Nanobody swaps against adenylate kinase

The target is adenylate kinase from Pseudomonadota.

Target sequence: MQRVIVIGVTGSGKSTLAHRLGALIEAPVVELDDLHWLLGWQKRNVAEFRALTAAATETDRWIVVGNYGQLRDLIWPRADTVVWLDYGFWRCLRQLLSRCVRRVVDQQVICNGNRESWRQLLSRDSIVLWLLRTYRRRRRDYPALVDGRLYPNLCAIRLRHPRQAAQFLAAHRQATPAPETTARTASPGPSP

Starting nanobody, numbered sequentially along the chain: QVQLQESGGGLVQAGGSLRLSCAASERTSSIYPMGWFRQAPGREREFLAQITLRRDDTYYAESVKDRTTISRDNAKNTVYLEMNNLNADDTGIYFCAAFNVRRIYGPNPYYYWGQGTQVTVSS

Modelled complex:
């Protein structure tokens, strides 16, 4: 496994899995959201977004996090593996809300300098409804991408529970296990 | 240490052409994807073109794609930008940049930049 796509709805933990896997297989992690979103939640120009993605995935090993339709022709034909984090809706919602609250409390910079606010988090009709629509859309659309019809040489790994993600990562740690409580086996994301 | 130096700027007549060069101090054009940007007076820096490492895979901003060519000569460790049919809106400082794949975060993952070369288009 050398060129990996990690997909899943927001709140599924795809970034966490991708960074841990990247440390294990010695592959750079390409967060597509970081290449796509500019300050103020503005979208990057499509040509530049494609150019940056192509540049980031020229190495022999890479992990791409996310799935943008405008990049599919660049990335999916070159991948050898797709990892789909397909957790239940309530788990994704709980993880998303916990992360959003933490980001607001800590004033963490996310996605190219953008910050979440209490007003965005407390919008009663946006975050839960948005996640539900996104969750339903992904469960409808992702099977066709991973069923082997469009990409017959792509190895598809569907993880339906966090325990399966932990087992998947453990299988790749076998050569050099590190029972340390720090995150030294996970590649720390570059911090802007 | 990656160092980049642009050359080939100057005064150009409207409707004319320019050819910019970006010389790297190391084997940068064979190690890093390379790109060109420009900054017009009073405007933010904008992406123009990028060339990848493995082949002549090239990417262009929509506004310039019909009249712009990026190319690479790895023997000279140099990346070129050719642009035709210039107009006054093409006036600005043109920058060469190199992409570091280990720093793919933030709004612009190009971490190595040249000093820039001025291009002025006279009408």
């Amino acid at each position: 496994m050398q060129r990996v796509i990690v997909i899943g709805v927001t709140g599924s933990g795809k970034s966490t899995l991708a960074h841990r896997l990247g440390a294990l297989i010695e592959a750079p992690v390409v967060e597509l959201d970081d290449l796509h979103w500019l300050l103020g939640w503005q979208k990057r120009n499509v040509a530049e977004f494609r150019a940056l993605t192509a540049a980031a995935t020229e190495t022999d090993r890479w992990i791409v996090v996310g799935n943008y339709g405008q990049l599919r022709d660049l990335i999916w034909p070159r991948a050898d593996t797709v990892v789909w984090l397909d957790y239940g809706f309530w788990r994704c919602l709980r993880q998303l809300l916990s992360r959003c609250v933490r980001r607001v409390v800590d004033q963490q910079v996310i996605c190219n300098g953008n910050r979440e606010s209490w007003r965005q988090l407390l919008s009663r009709d946006s975050i839960v409804l948005w996640l539900l629509r996104t969750y339903r859309r992904r469960r409808r659309d992702y099977p066709a991408l991973v069923d082997g019809r469009l990409y017959p040489n792509l190895c598809a790994i569907r993880l339906r529970h966090p325990r399966q993600a932990a087992q998947f990562l453990a299988a790749h740690r076998q050569a050099t296990p590190a029972p340390e409580t720090t995150a030294r086996t996970a590649s720390p994301g570059p911090s802007p | 240490q990656v160092q980049l130096q642009e050359s080939g700027g100057g005064l150009v007549q409207a409707g004319g052409s320019l050819r910019l060069s970006c010389a790297a101090s190391e084997r940068t054009s064979s190690i890093y994807p390379m790109g060109w940007f420009r900054q017009a007076p009073g405007r933010e820096r904008e992406f123009l073109a990028q060339i990848t490492l493995r082949r002549d895979d090239t990417y262009y901003a929509e506004s310039v794609k019909d009249r712009t060519t990026i190319s690479r000569d790895n023997a000279k460790n140099t990346v070129y930008l050719e642009m035709n049919n210039l107009n006054a809106d093409d006036t600005g400082i043109y920058f060469c940049a190199a992409f570091n794949v280990r720093r793919i975060y933030g709004p612009n993952p190009y971490y190595y930049w040249g000093q820039g070369t001025q291009v002025t288009v006279s009408s």

All structures and binding outcomes here are computational predictions, and none has been measured.

Trial 1. Y59L in CDR2 and Y110W in CDR3 together are predicted to impair binding. Binder Tyr59 lies against Arg50, Ala51 and Ala54 on a target helix, while Tyr110 rests on target Leu52. The variant cannot be placed reliably. Leucine may cover the helix less well than a flat ring, or tryptophan may be too big. The starting design stays.

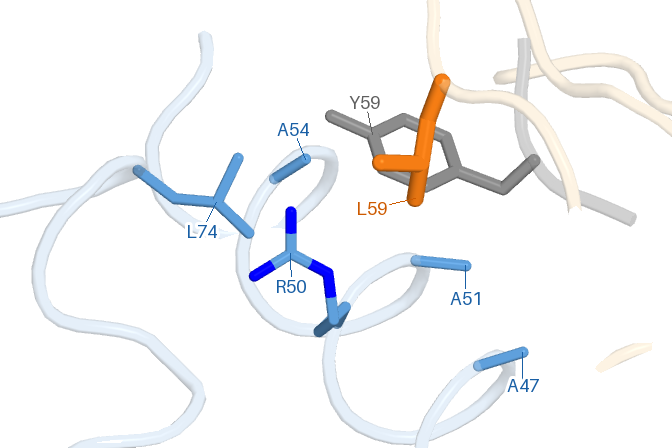
Y59L near target Arg50, Ala51 and Ala54, with the old side chain gray, the new one orange and target residues blue. These views use one predicted model apiece and draw its polar contacts as dashes; the text counts only contacts that most of the models share.

Trial 2. With P33L in CDR1 and Y105D in CDR3, predicted binding is sharply reduced. Binder Pro33 sits against target Ala55, and Tyr105 only grazes target Asp34 and Asn112. No trustworthy pose emerges. Leucine could crowd the helix, and aspartate could be repelled by Asp34, but this trial cannot separate the two. Both swaps are dropped.

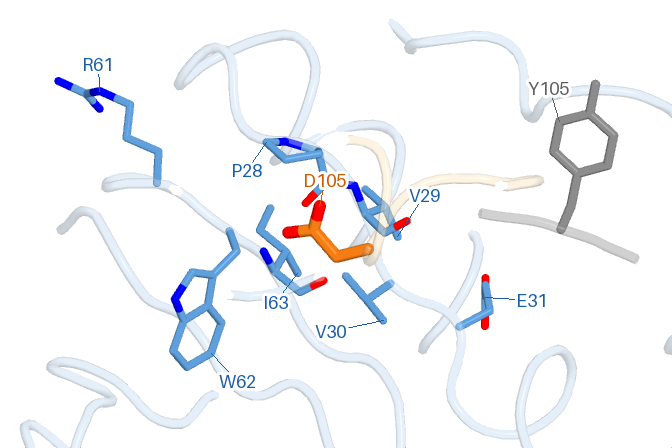
Y105D laid onto the earlier design's pose, with target Pro28, Val29, Val30 and Glu31 among the residues drawn.

Trial 3. F99D in CDR3 is predicted to impair binding severely. Binder Phe99 covers target Ala55 and Ala56, and with aspartate there the model finds no convincing complex. Burying a charge against methyl groups, with nothing to replace the water it sheds, is probably too costly. Phe99 stays.

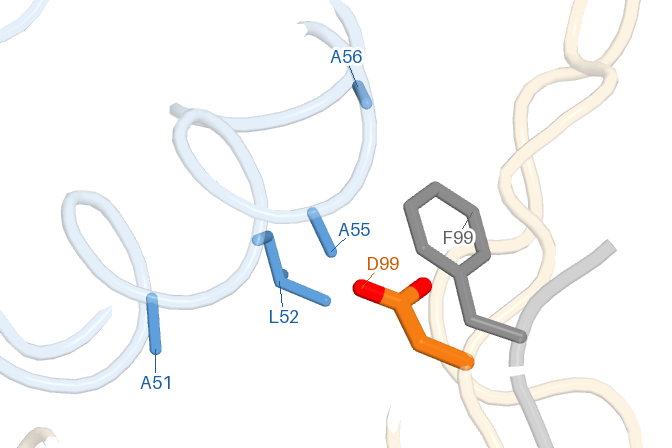
F99D beside target Ala51, Leu52, Ala55 and Ala56.

Trial 4. Combining P33W with Y105L greatly reduces predicted binding. The pose is again too uncertain to show new contacts. Binder Tyr105 hardly engages the target, whereas Pro33 meets target Ala55 directly, so the bulky tryptophan is the likelier suspect, though that is an inference. Neither swap is kept.

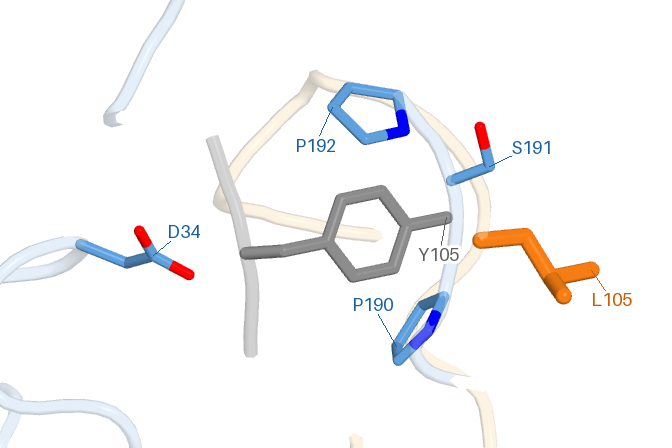
Y105L laid onto the earlier design's pose, with target Asp34, Pro190, Ser191 and Pro192.

Trial 5. P107V and N108T, neighbors in CDR3, are predicted to improve binding. Binder Pro107 gives up a backbone hydrogen bond to target Arg44 and packing on Asn112. Val107 only brushes target Val29 and Asp34, and position 108 trades a faint touch on Arg44 for one on Asn112. The gains come elsewhere as the pose shifts: binder Arg55 hydrogen bonds through its backbone to target Glu58, Val101 meets target Ala56, and Tyr111 hydrogen bonds to target Glu48. Binder Phe99 leaves target Ala55 and Ala56, and Ile104 leaves target Val30. Removing proline may let the loop settle differently. This becomes the best design so far.

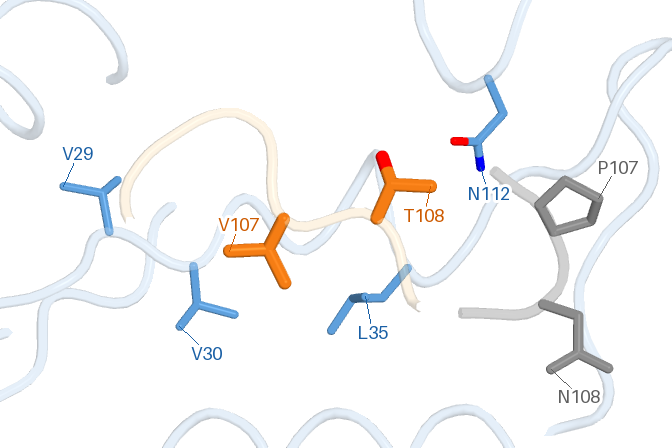
P107V and N108T near target Val29, Val30, Leu35 and Asn112, with the old binder laid onto the new pose.

Trial 6. Predicted binding falls steeply with Y59R and P109N. In the best design so far, binder Tyr59 covers target Ala51 and Ala54, and Pro109 in CDR3 touches target Leu35 and Leu52. The variant has no dependable pose. Both swaps put strongly polar groups on nonpolar surface, and Arg59 might also be repelled by target Arg50. Both are discarded.

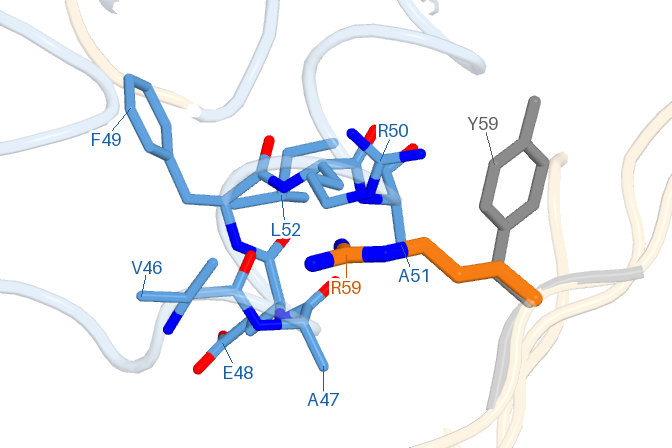
Y59R laid onto the earlier design's pose, with the target stretch from Val46 to Leu52.

Trial 7. L53I in CDR2 plus I104V in CDR3 improves predicted binding. Binder Ile53 keeps the backbone hydrogen bond to target Glu58. Ile104 only skims target Pro28 and Val29, and Val104 has no lasting contact. In the shifted pose, binder Arg102 packs against target Pro28, Arg103 forms a salt bridge with target Asp34, and the Thr108 backbone bonds to target Asn112. The benefit looks indirect and cannot be assigned to either swap. Both carry forward.

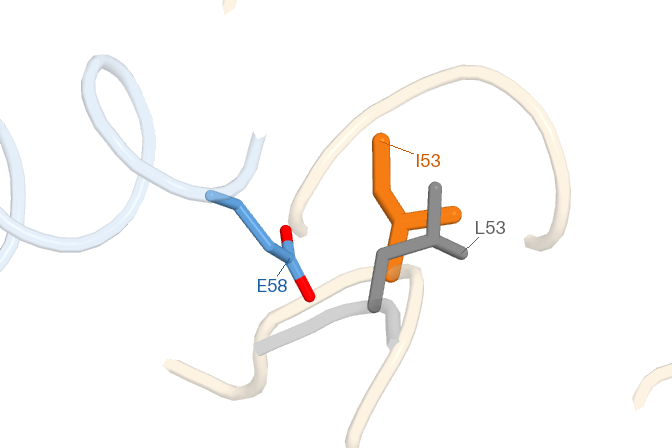
L53I next to target Glu58.

Trial 8. P33A leaves predicted binding essentially unchanged. The smaller binder residue no longer holds contact with target Ala55. The pose adjusts so that binder Tyr32 reaches target Ala55 and Glu58, while framework Phe47 moves off target Ala51 and gains Asn45. Binder Gln50 also loses its hold on Ala51. Gains seem to offset losses, and Pro33 is retained.

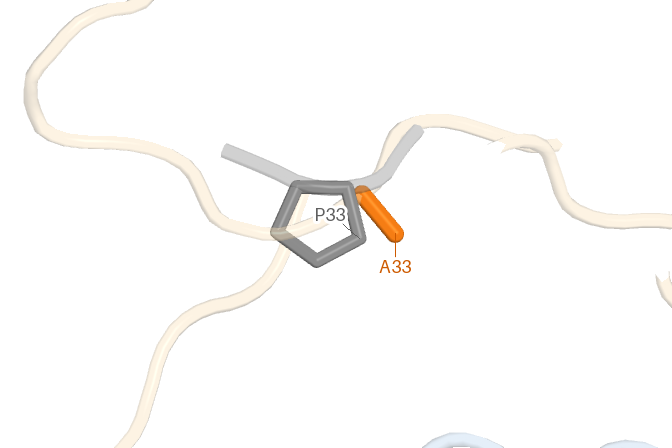
P33A with the old binder laid onto the new pose and no target residue close enough to be drawn.

Trial 9. I53Y is predicted to impair binding. Binder Tyr53 keeps the backbone bond to target Glu58 and adds packing there, but the pose moves. Binder Asp57 ends up near Glu58, bringing negative charges together. Although binder Tyr105 gains target His19, Arg102 loses target Pro28, and Thr108 loses target Asp34 and Asn112. The ring's local gain apparently costs more elsewhere, so Ile53 stays.

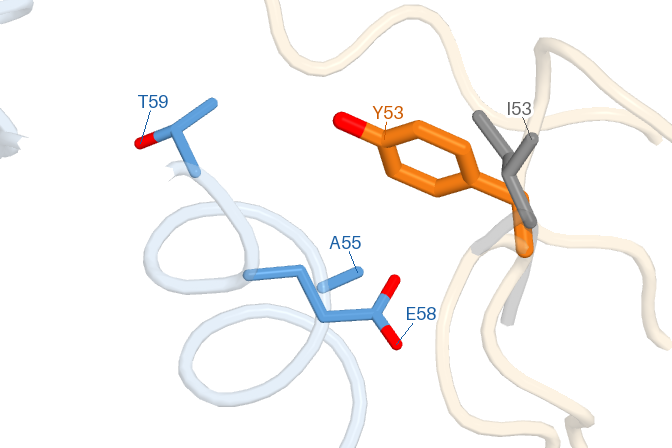
I53Y beside target Ala55, Glu58 and Thr59.

Trial 10. With R54N in CDR2, predicted binding is reduced. Binder Arg54 lies along target Glu58 and forms a salt bridge with Asp60. Short, neutral asparagine keeps only the backbone bond to Glu58. The pose also shifts, breaking binder Arg55's bond to Glu58, Thr108's bond to target Asn112 and Pro109's contact with target Arg44. This acidic target loop appears to suit a long, positive side chain, and Arg54 remains.

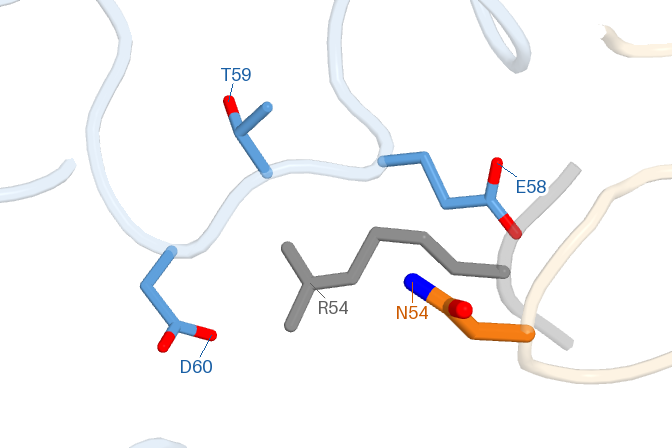
R54N facing target Glu58, Thr59 and Asp60.

Trial 11. G106I and P109F, both in CDR3, make little difference to predicted binding. Binder Gly106 is barely in reach of target Asn112, whereas Ile106 contacts His19. Phe109 keeps target Leu35 and Leu52 and exchanges Arg44 for Ala56, so this nonpolar patch seems able to take a ring. As the pose moves, binder Arg103 gains target Pro28, Ala55 and Thr59, but Thr52 and Arg55 lose hydrogen bonds to target Glu58, and Val101 leaves Ala56. The pair is not adopted.

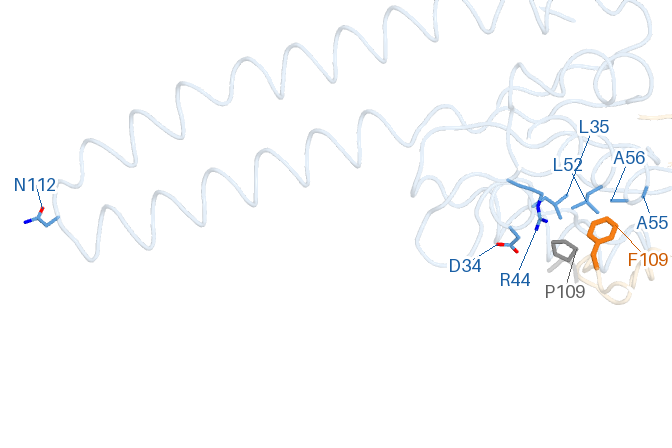
P109F among target Leu35, Arg44, Leu52 and Ala56.

Trial 12. The CDR3 pair F99M and V101I is predicted to impair binding. Binder Phe99 now rests on target Leu52, which methionine scarcely reaches. Ile101 adds Leu52 to the target Ala55 and Ala56 contacts that valine makes. Further along, binder Thr108 gains packing on target Asn112 but loses Asp34, Arg102 leaves target Pro28, and the Arg103 salt bridge breaks. Repacking the start of the loop may disturb the rest. The best design so far stands.

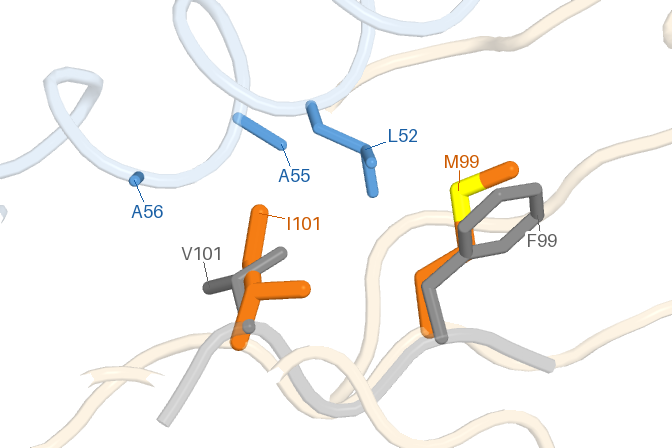
V101I and F99M by target Leu52, Ala55 and Ala56.

Trial 13. P33L, this time alone, reduces predicted binding by a large margin. The contact of binder Pro33 with target Ala55 gives way to a complex that cannot be modeled with confidence. This swap would be enough to account for trial 2. Since alanine is tolerated and both leucine and the tryptophan pair fare badly, space here is probably tight. Pro33 stays.

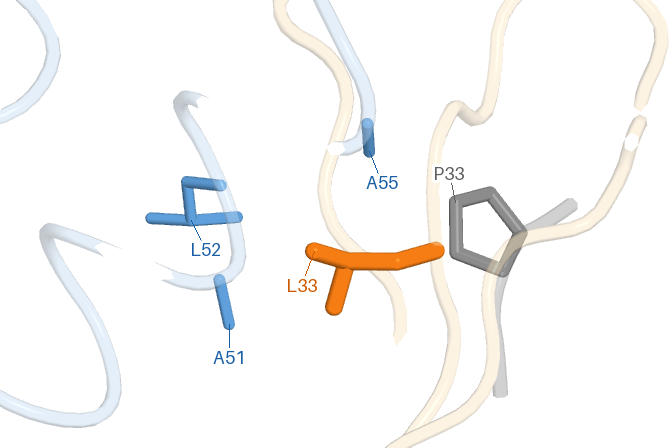
P33L near target Ala51, Leu52 and Ala55.

Trial 14. F99I is predicted to improve binding. Binder Ile99 touches target Leu52 more lightly than phenylalanine does, and the only gain is binder Tyr59 against target Arg50. These contacts do not really explain the result. A compact, branched, nonpolar residue may support the loop better than a ring, flexible methionine or charged aspartate. Ile99 joins the best design so far.

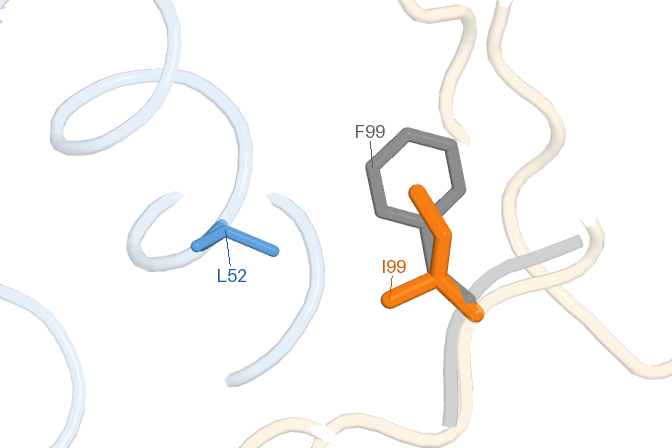
F99I beside target Leu52.

Trial 15. After Q50V in CDR2 and R102N in CDR3, predicted binding is about the same. Binder Val50 still touches target Ala51 but cannot hydrogen bond to its backbone as glutamine does. Asn102 packs against target Ala56, replacing arginine's backbone bond there and its contact with Pro28. Binder Ile99 and Val101 gain target Leu52, and Tyr111 bonds to target Arg44, while Arg103 and Thr108 lose target Asp34. The trade looks even, and neither swap is kept.

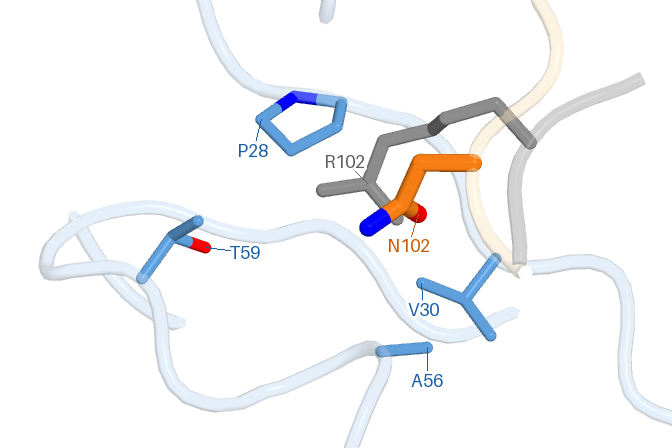
R102N with target Pro28, Val30, Ala56 and Thr59.

Trial 16. R103Y with V104G in CDR3 leaves predicted binding roughly level. Binder Tyr103 gives up the salt bridge with target Asp34, instead covering Pro28, Val30 and Ala56 and hydrogen bonding to the Ala56 backbone. Gly104 makes glancing contacts where valine has none that persist. The backbones of binder Gly106 and Val107 now bond to target Asp34, and Tyr105 bonds to the target's own Arg103. Binder Val101 loses target Ala55, and Arg102 loses Pro28 and Ala56. This seems an equivalent arrangement, and it is not carried forward.

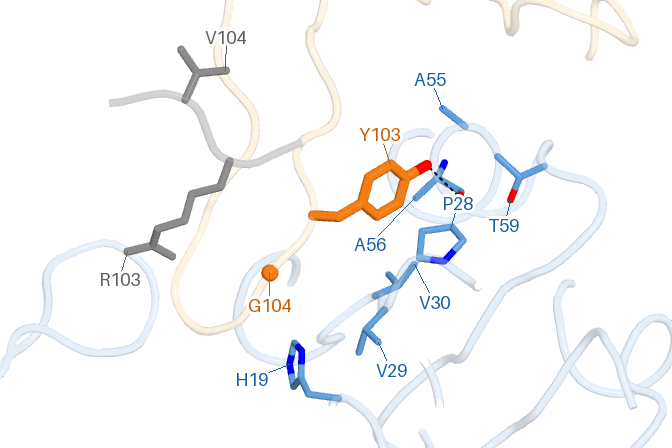
R103Y and V104G near target His19, Pro28, Val30 and Ala56, with the old binder laid onto the new pose.

The best design overall comes from trial 14 and carries L53I, F99I, I104V, P107V and N108T. Its predicted binding is far better than the start's, and its interface is modeled with confidence.

Final sequence: QVQLQESGGGLVQAGGSLRLSCAASERTSSIYPMGWFRQAPGREREFLAQITIRRDDTYYAESVKDRTTISRDNAKNTVYLEMNNLNADDTGIYFCAAINVRRVYGVTPYYYWGQGTQVTVSS

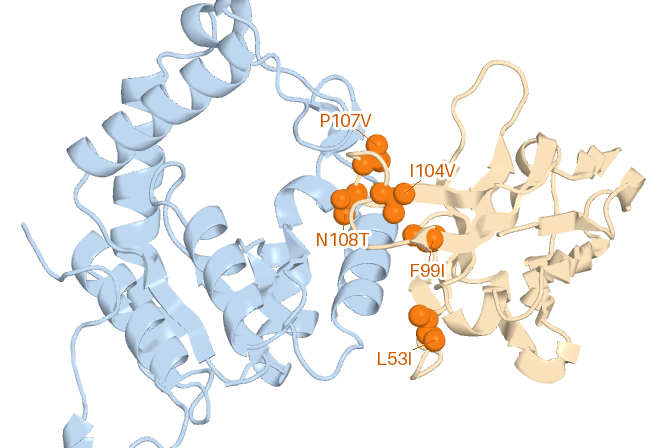
The whole final complex, with the target pale blue, the binder pale orange and side chains that differ from the start as orange spheres.

The predictions favor a binder that covers the target helix from Ala47 to Ala56 with snug, mostly nonpolar side chains. That means proline or alanine at binder position 33, tyrosine at 59, valine at 101 and a nonpolar residue such as proline at 109, with isoleucine preferred at 99. Target Glu48 takes packing from binder Phe37 and Phe47 and a hydrogen bond from Tyr111.

At the target's acidic loop, they favor hydrogen bonds to Glu58 from binder Thr52 and the backbone of positions 53 to 55, with isoleucine at 53 and arginine at 54 reaching Asp60. The CDR3 contacts around target Pro28, Asp34 and Asn112 look more interchangeable, since the Arg103 salt bridge can go without a predicted penalty when other contacts form.

The predictions argue against bulk at binder positions 33 and 53, a negative charge at 99 and losing arginine at 54. Strongly polar residues at 59 and 109 also look risky, although they are only tried together.